# Substitutions in a nanobody against a bacterial Aha1-like domain

The starting design was a 122-residue nanobody (VHH) modelled against a bacterial protein containing an Activator of Hsp90 ATPase homologue 1/2-like C-terminal domain. All structures and outcomes here are computed predictions, plausible but untested by experiment.

Target sequence: MTTKSEKPVHVYRVHIKATPEAVWDAITKPEWIERYGYCARAEYDLRPGGKYQAFANTEMAQHGGPNVIIDGEVIEADPPRKLVQTWRILWDPEMKEEGFRRLTWEIEVSPYGITSLTVTHEVGDAPKTAAITSGAIKEAGGGWSYILSDLKTLLETGKTLSAA

Starting nanobody: EVQLVESGGGLVQPGRSLTLSCAASGFTISGHETGWYRQAPGKQRELVAAIKDGRTDYADSVKGRFTISRDNAKNSIYLQMNSLRPEDTALYYCALKVSFRSGNQGVLMSYWGQGTQVTVSS

Residues are numbered sequentially along each chain, not by an antibody scheme.

The nanobody sat on the target mainly through CDR3. Its Phe100 lay against the target's helical Glu59, Met60 and His63, while its Asn104 hydrogen-bonded to target Gly37, Tyr146, Asp150, Thr160 and Ser162. Binder Gln105 reached between the target loops carrying Tyr38 and Gly141, and the stretch from Val107 to framework Trp112 ran past target Trp91 to Glu94. From CDR2, Lys52 formed a salt bridge with target Glu139. Each variant was built on the current lead, the best design so far, and compared with it.

## L108V

With L108V in CDR3, predicted binding was essentially unchanged. Valine kept leucine's backbone hydrogen bond to target Trp91 and its contact with Ala140, and added contact with Glu139. A backbone bond needs no particular side chain, which may explain the tolerance. The starting design remained the current lead.

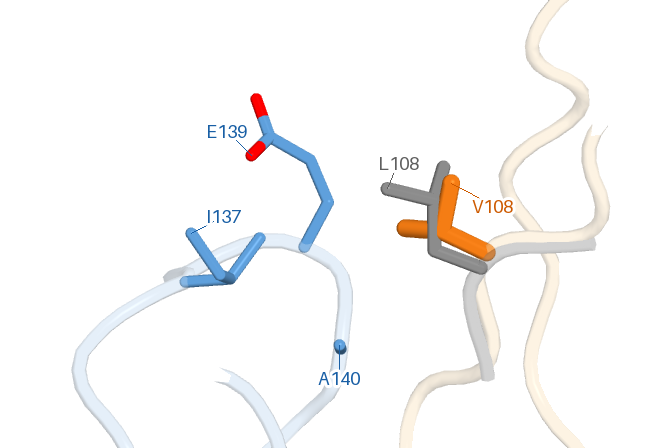
L108V beside target Ile137, Glu139 and Ala140, with the old side chain gray, the new one orange and target residues blue. In every panel, a dashed line is a polar contact in that particular model; the text follows the consensus of the predictions, so the two can differ.

## S99N+G103M

The CDR3 pair S99N+G103M ranked far worse and was dropped. Ser99 had hydrogen-bonded to the backbone of target Glu139, and Gly103 had grazed target Gly37, Tyr38, Cys39 and Glu59. The variant could not be placed reliably on the target. Methionine may not fit where glycine had been, but neither substitution was tested alone.

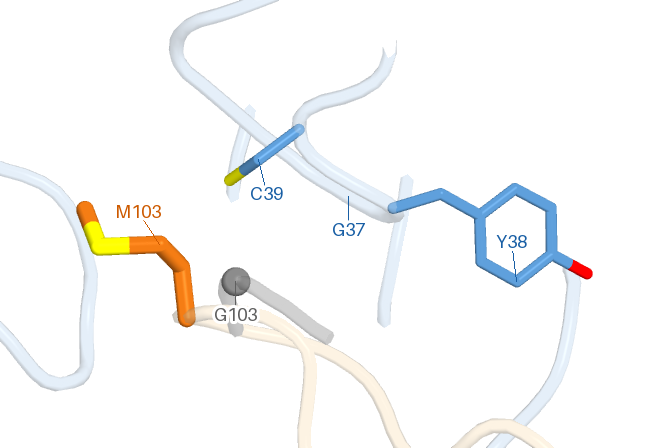
G103M with target Gly37, Tyr38 and Cys39.

## L108I

L108I ranked about level with the current lead and was not kept. Like valine, isoleucine preserved the contacts with target Trp91 and Ala140 and also met Glu139. Nearby, binder Asn104 and Gln105 each lost a backbone hydrogen bond, without an evident net cost. Position 108 appeared to accept these branched aliphatic residues equally.

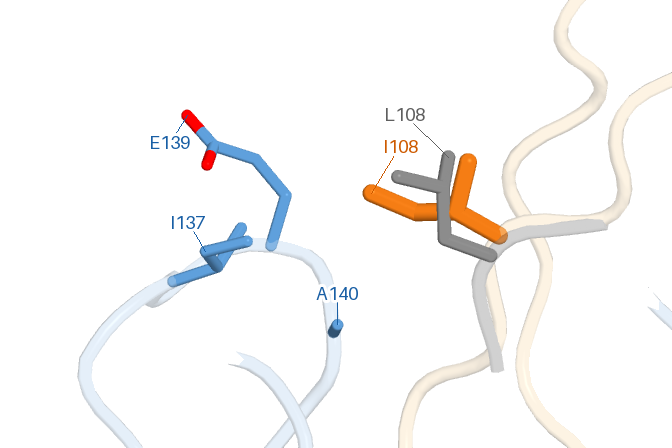
L108I near target Ile137, Glu139 and Ala140.

## V107K+Y111W

Predicted binding was sharply reduced by V107K+Y111W, and this CDR3 pair was discarded. Lys107 occupied valine's place against target Tyr38 and Trp91 and also reached Met60, putting a charge in largely nonpolar surroundings. Trp111 rested against target His63 but lacked tyrosine's hydrogen bond to its backbone. Either the buried charge or the lost bond could have been responsible.

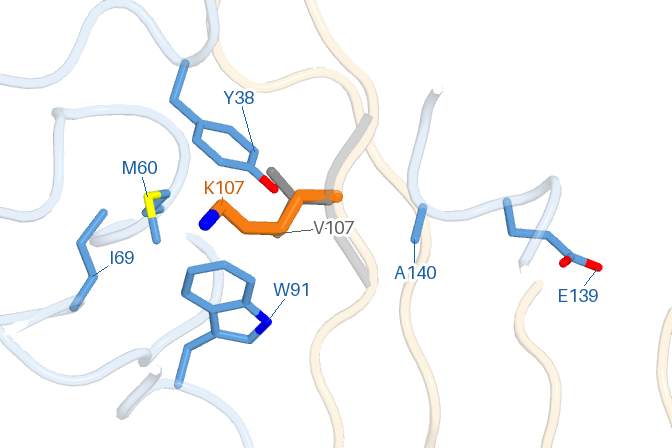
V107K among target Tyr38, Met60, Ile69, Trp91, Glu139 and Ala140.

## R101P

R101P in CDR3 left predicted binding about the same. Arginine and proline both only brushed target Glu59, suggesting that this side chain contributed little. Elsewhere, binder Lys97 gained a salt bridge to target Glu94, and binder Ser102 lost its bond to the backbone of target Tyr38. The substitution was not carried forward.

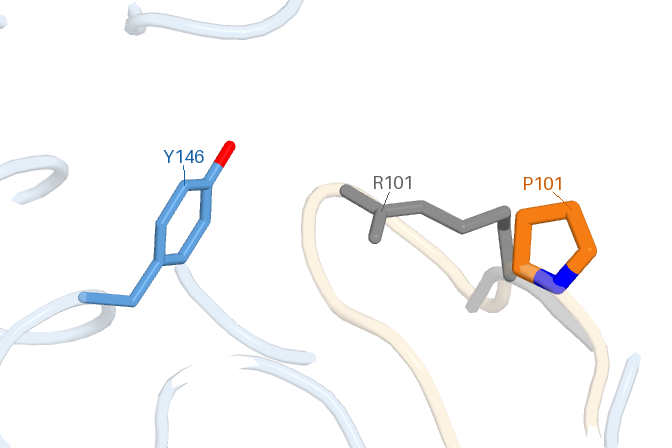
R101P with target Tyr146.

## R55V+Q105T

R55V+Q105T was predicted to boost binding and became the current lead. Position 55, in CDR2, had no stable contact with the target before or after. In CDR3, Thr105 gave up glutamine's hydrogen bonds to the backbone of target Gly37, Gly142 and Gly143 and settled against Tyr38 and Tyr146. A compact side chain may suit the space by these rings, although this variant alone could not separate the two substitutions.

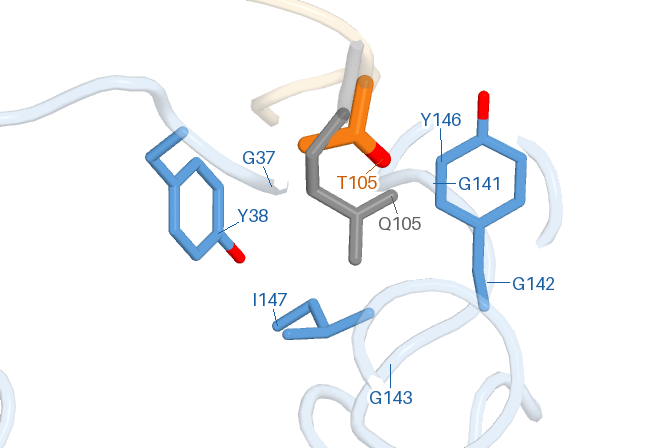
Q105T amid target Gly37, Tyr38, Gly141 to Gly143, Tyr146 and Ile147.

## S99V+F100I

The CDR3 variant S99V+F100I ranked worse and was set aside. Val99 touched target Glu139 as serine had, and Ile100 met the same helical residues as phenylalanine: target Glu59, Met60 and His63. However, binder Met109 lost contact with target His63 and Gly65. An aromatic ring may cover this helix better, or the serine hydroxyl may matter; the contacts did not settle which.

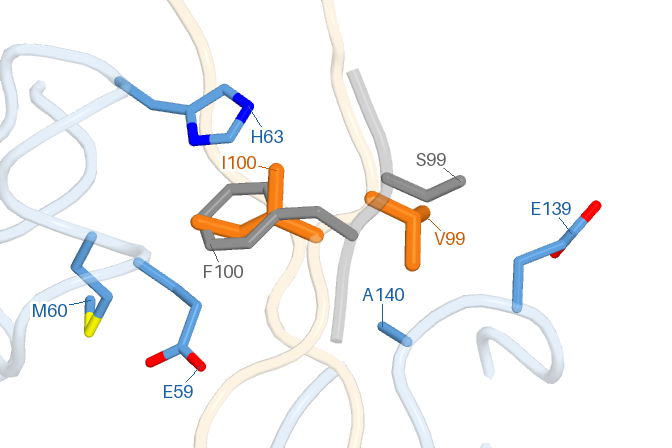
S99V+F100I with target Glu59, Met60, His63, Glu139 and Ala140.

## T105W

T105W was predicted to diminish binding greatly, so threonine stayed. Tryptophan retained the contacts with target Tyr38 and Tyr146 and spread onto Gly37, Gly141, Gly143 and Ile147. Touching more of the target did not help, possibly because the bulky indole crowded its glycine-rich loop.

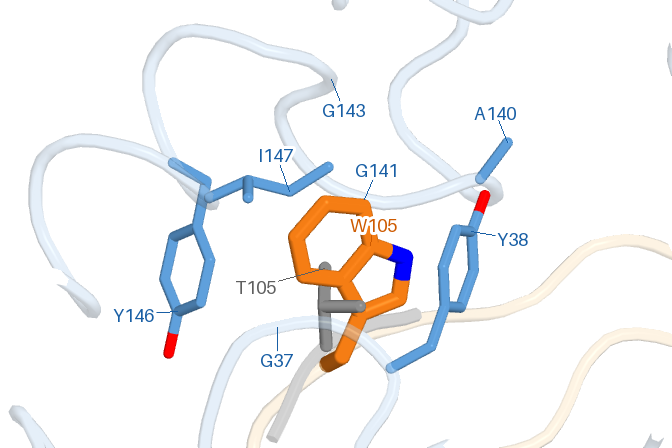
T105W with target Gly37, Tyr38, Ala140, Gly141, Gly143, Tyr146 and Ile147.

## G106H

Predicted binding was improved by G106H in CDR3, which joined the current lead. Histidine, like glycine, only skimmed target Tyr38 and Glu139 to Gly141. Around it, binder Ser99 regained its bond to the backbone of target Glu139, and binder Leu108 gained contact with that residue, while binder Ser102 and Met109 lost contact with target Met60. Direct contacts did not explain the gain; replacing a flexible glycine may have steadied the loop.

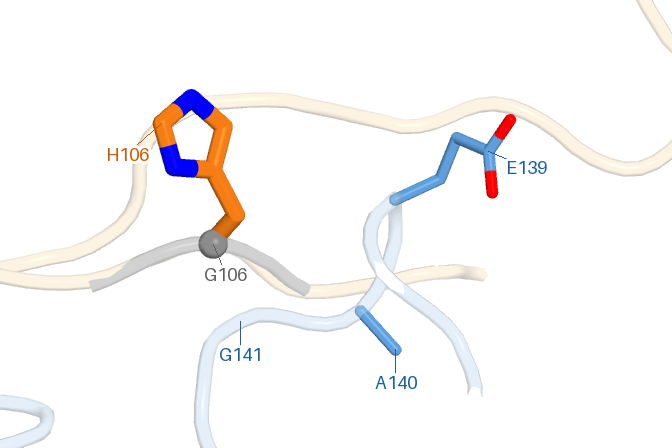
G106H beside target Glu139, Ala140 and Gly141.

## T105Q

T105Q, which restored the starting residue, ranked worse and was not kept. Glutamine held threonine's contacts with target Tyr38 and Tyr146, touched Gly141 and hydrogen-bonded to the Gly142 backbone. That bond may not have repaid the cost of confining a longer polar side chain. This reversal suggested that Thr105 had contributed to the earlier gain from R55V+Q105T.

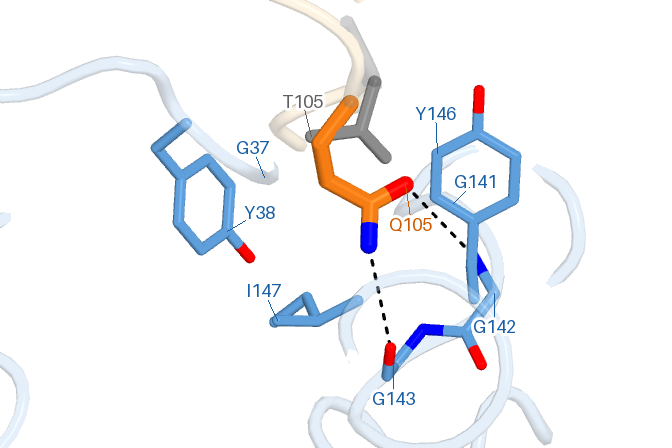
T105Q among target Gly37, Tyr38, Gly141 to Gly143, Tyr146 and Ile147.

## T105H

With T105H, predicted binding was reduced, and threonine again stayed. Histidine added hydrogen bonds to target Tyr38 and the backbone of Gly37, Gly142 and Gly143. Elsewhere, binder Lys97 came close to the like-charged target Lys128, and binder Tyr111 no longer rested against target His63. As with glutamine and tryptophan, extra size seemed to outweigh extra contacts.

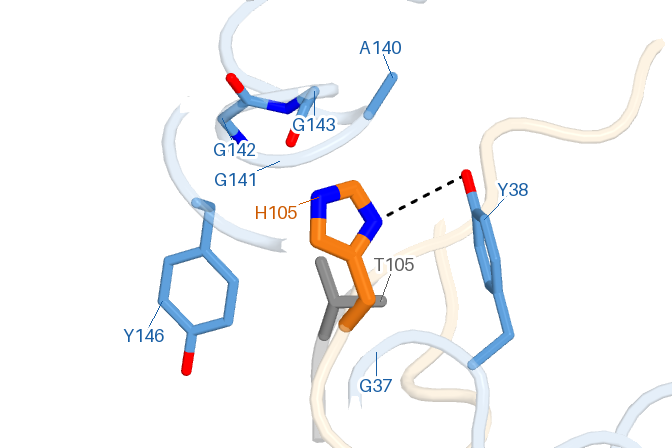
T105H with target Gly37, Tyr38, Ala140 to Gly143 and Tyr146.

## S102A

S102A in CDR3 made no appreciable difference to predicted binding and was not adopted. Removing the hydroxyl eliminated the hydrogen bond to target Asn57 and left only glancing contacts. The bond was probably worth little, as is common when water can satisfy the same groups.

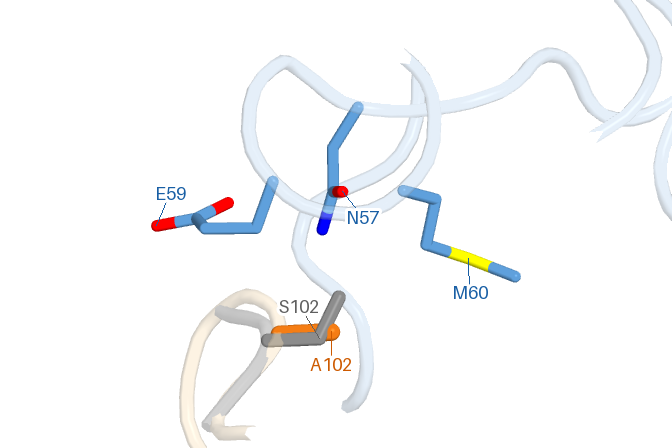
S102A near target Asn57, Glu59 and Met60.

## T105W alongside His106

Repeated with His106 in the binder, T105W ranked far worse and was rejected. Tryptophan again extended beyond threonine's partners, target Tyr38 and Tyr146, onto Gly37, Gly141 to Gly143 and Ile147. The same result in both backgrounds supported a size limit at this position.

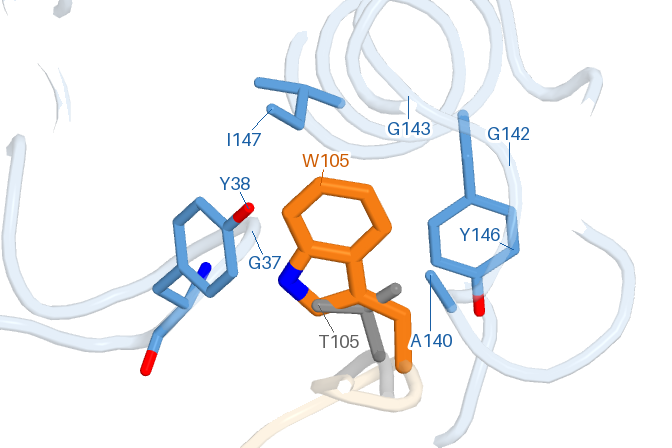
T105W amid target Gly37, Tyr38, Ala140, Gly142, Gly143, Tyr146 and Ile147.

## S110G

S110G, near the end of CDR3, was predicted to boost binding and was carried forward. Serine had hydrogen-bonded to target Asp92, and glycine did so through its backbone. Binder Lys97 gained a salt bridge to that aspartate, and framework Arg45 came against target Glu97. Removing the side chain may have let the nanobody's basic residues approach this acidic patch more closely.

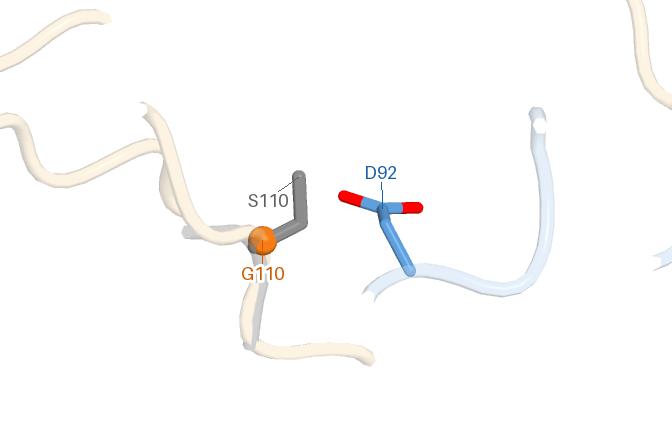
S110G beside target Asp92.

## M109T

Predicted binding was reduced by M109T in CDR3, so methionine was retained. It had lain against target His63 and Gly65, whereas threonine hydrogen-bonded to target Asp92 and the Trp91 backbone. The new polar bonds apparently did not compensate for losing the reach of a long nonpolar side chain.

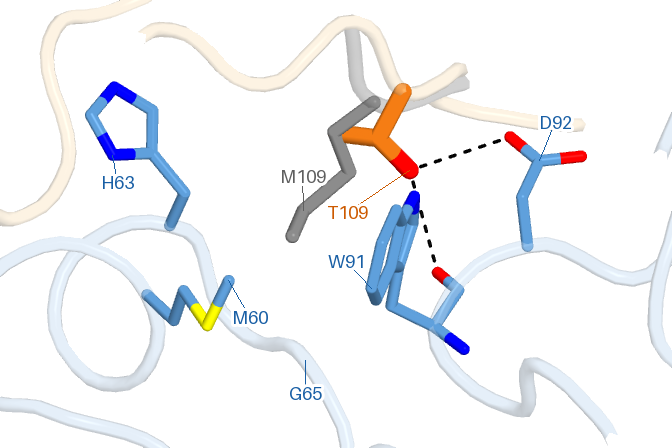
M109T with target Met60, His63, Gly65, Trp91 and Asp92.

## S102A alongside Gly110

On the current lead carrying Gly110, S102A ranked about the same, and serine stayed. Alanine exchanged the bond to target Asn57 for nonpolar contact with Met60, while framework Gln39 lost a hydrogen bond to target Glu97. The serine hydroxyl again looked dispensable.

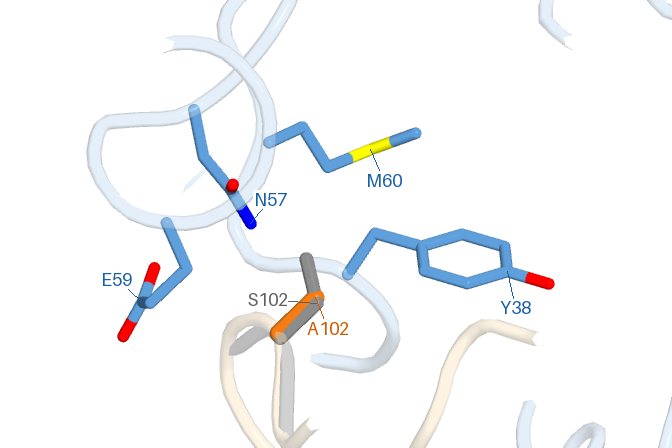
S102A with target Tyr38, Asn57, Glu59 and Met60.

## G103P+Y111E

G103P+Y111E in CDR3 was predicted to diminish binding severely and was discarded. Gly103 had lain lightly against target Gly37 to Cys39 and Asn57, while Tyr111 had leaned on target His63 and bonded to its backbone. No dependable bound arrangement emerged for the variant. Proline may have distorted the loop, or glutamate may have failed to replace the aromatic contact; their effects could not be separated.

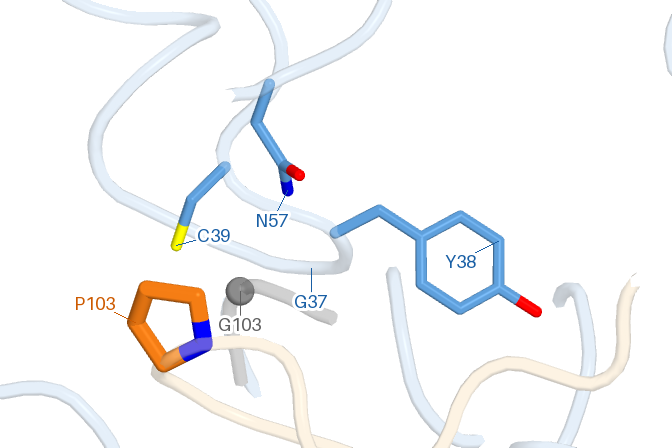
G103P near target Gly37, Tyr38, Cys39 and Asn57.

## K97N

K97N, at the base of CDR3, ranked far worse and was not kept. Lysine had formed salt bridges with target Asp92 and Glu94, whereas asparagine made only faint contact with Asp92 and Lys128. Framework Gln39 and Trp112 also lost their hydrogen bonds to target Glu97 and Asp92, respectively. The positive charge probably anchored this side of the interface.

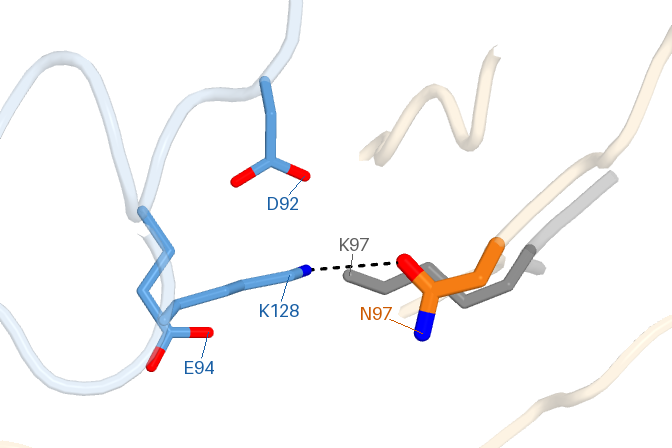
K97N with target Asp92, Glu94 and Lys128.

## R55V+Q105T+G106H+S110G

The best design overall carried R55V+Q105T+G106H+S110G. It ranked far better than the starting nanobody, and its interface was predicted with confidence.

Final nanobody: EVQLVESGGGLVQPGRSLTLSCAASGFTISGHETGWYRQAPGKQRELVAAIKDGVTDYADSVKGRFTISRDNAKNSIYLQMNSLRPEDTALYYCALKVSFRSGNTHVLMGYWGQGTQVTVSS

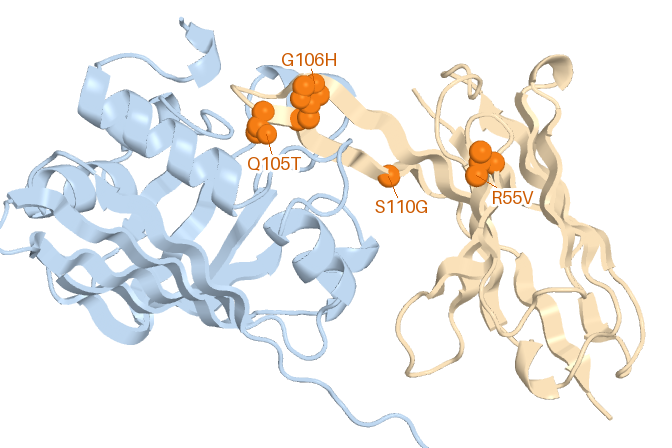
The whole final complex, with the target pale blue, the binder pale orange and side chains that differ from the start as orange spheres.

## What this target wants from a binder

The predictions favored a CDR3 spanning the target's Glu59 to His63 helix, its Tyr38 and Gly141 loops, and its acidic patch. At that patch, they favored positively charged Lys97 on the binder facing target Asp92 and Glu94, with glycine at 110 and support from framework Tyr37, Gln39, Arg45 and Trp112. Against target Tyr38 and Tyr146, compact threonine was the best residue tried at binder position 105. Histidine was preferred to glycine at 106, perhaps indirectly, while any contribution from Val55 remained unresolved.

The best design kept aromatic or nonpolar Phe100, Met109 and Tyr111 around target His63, and its Val107 against target Tyr38, Met60 and Trp91. The hydrogen bonds of binder Asn104 and the salt bridge of Lys52 were present at both start and finish, though neither residue was substituted. Binder positions 101, 102 and 108 tolerated the changes tried.

The predictions argued against larger residues at 105, even with added hydrogen bonds, against removing the charge at 97, and against a short polar residue at 109. Replacing Ser99, Phe100, Gly103 or Tyr111, or placing a charge at 107, also looked risky, but that evidence came only from paired substitutions.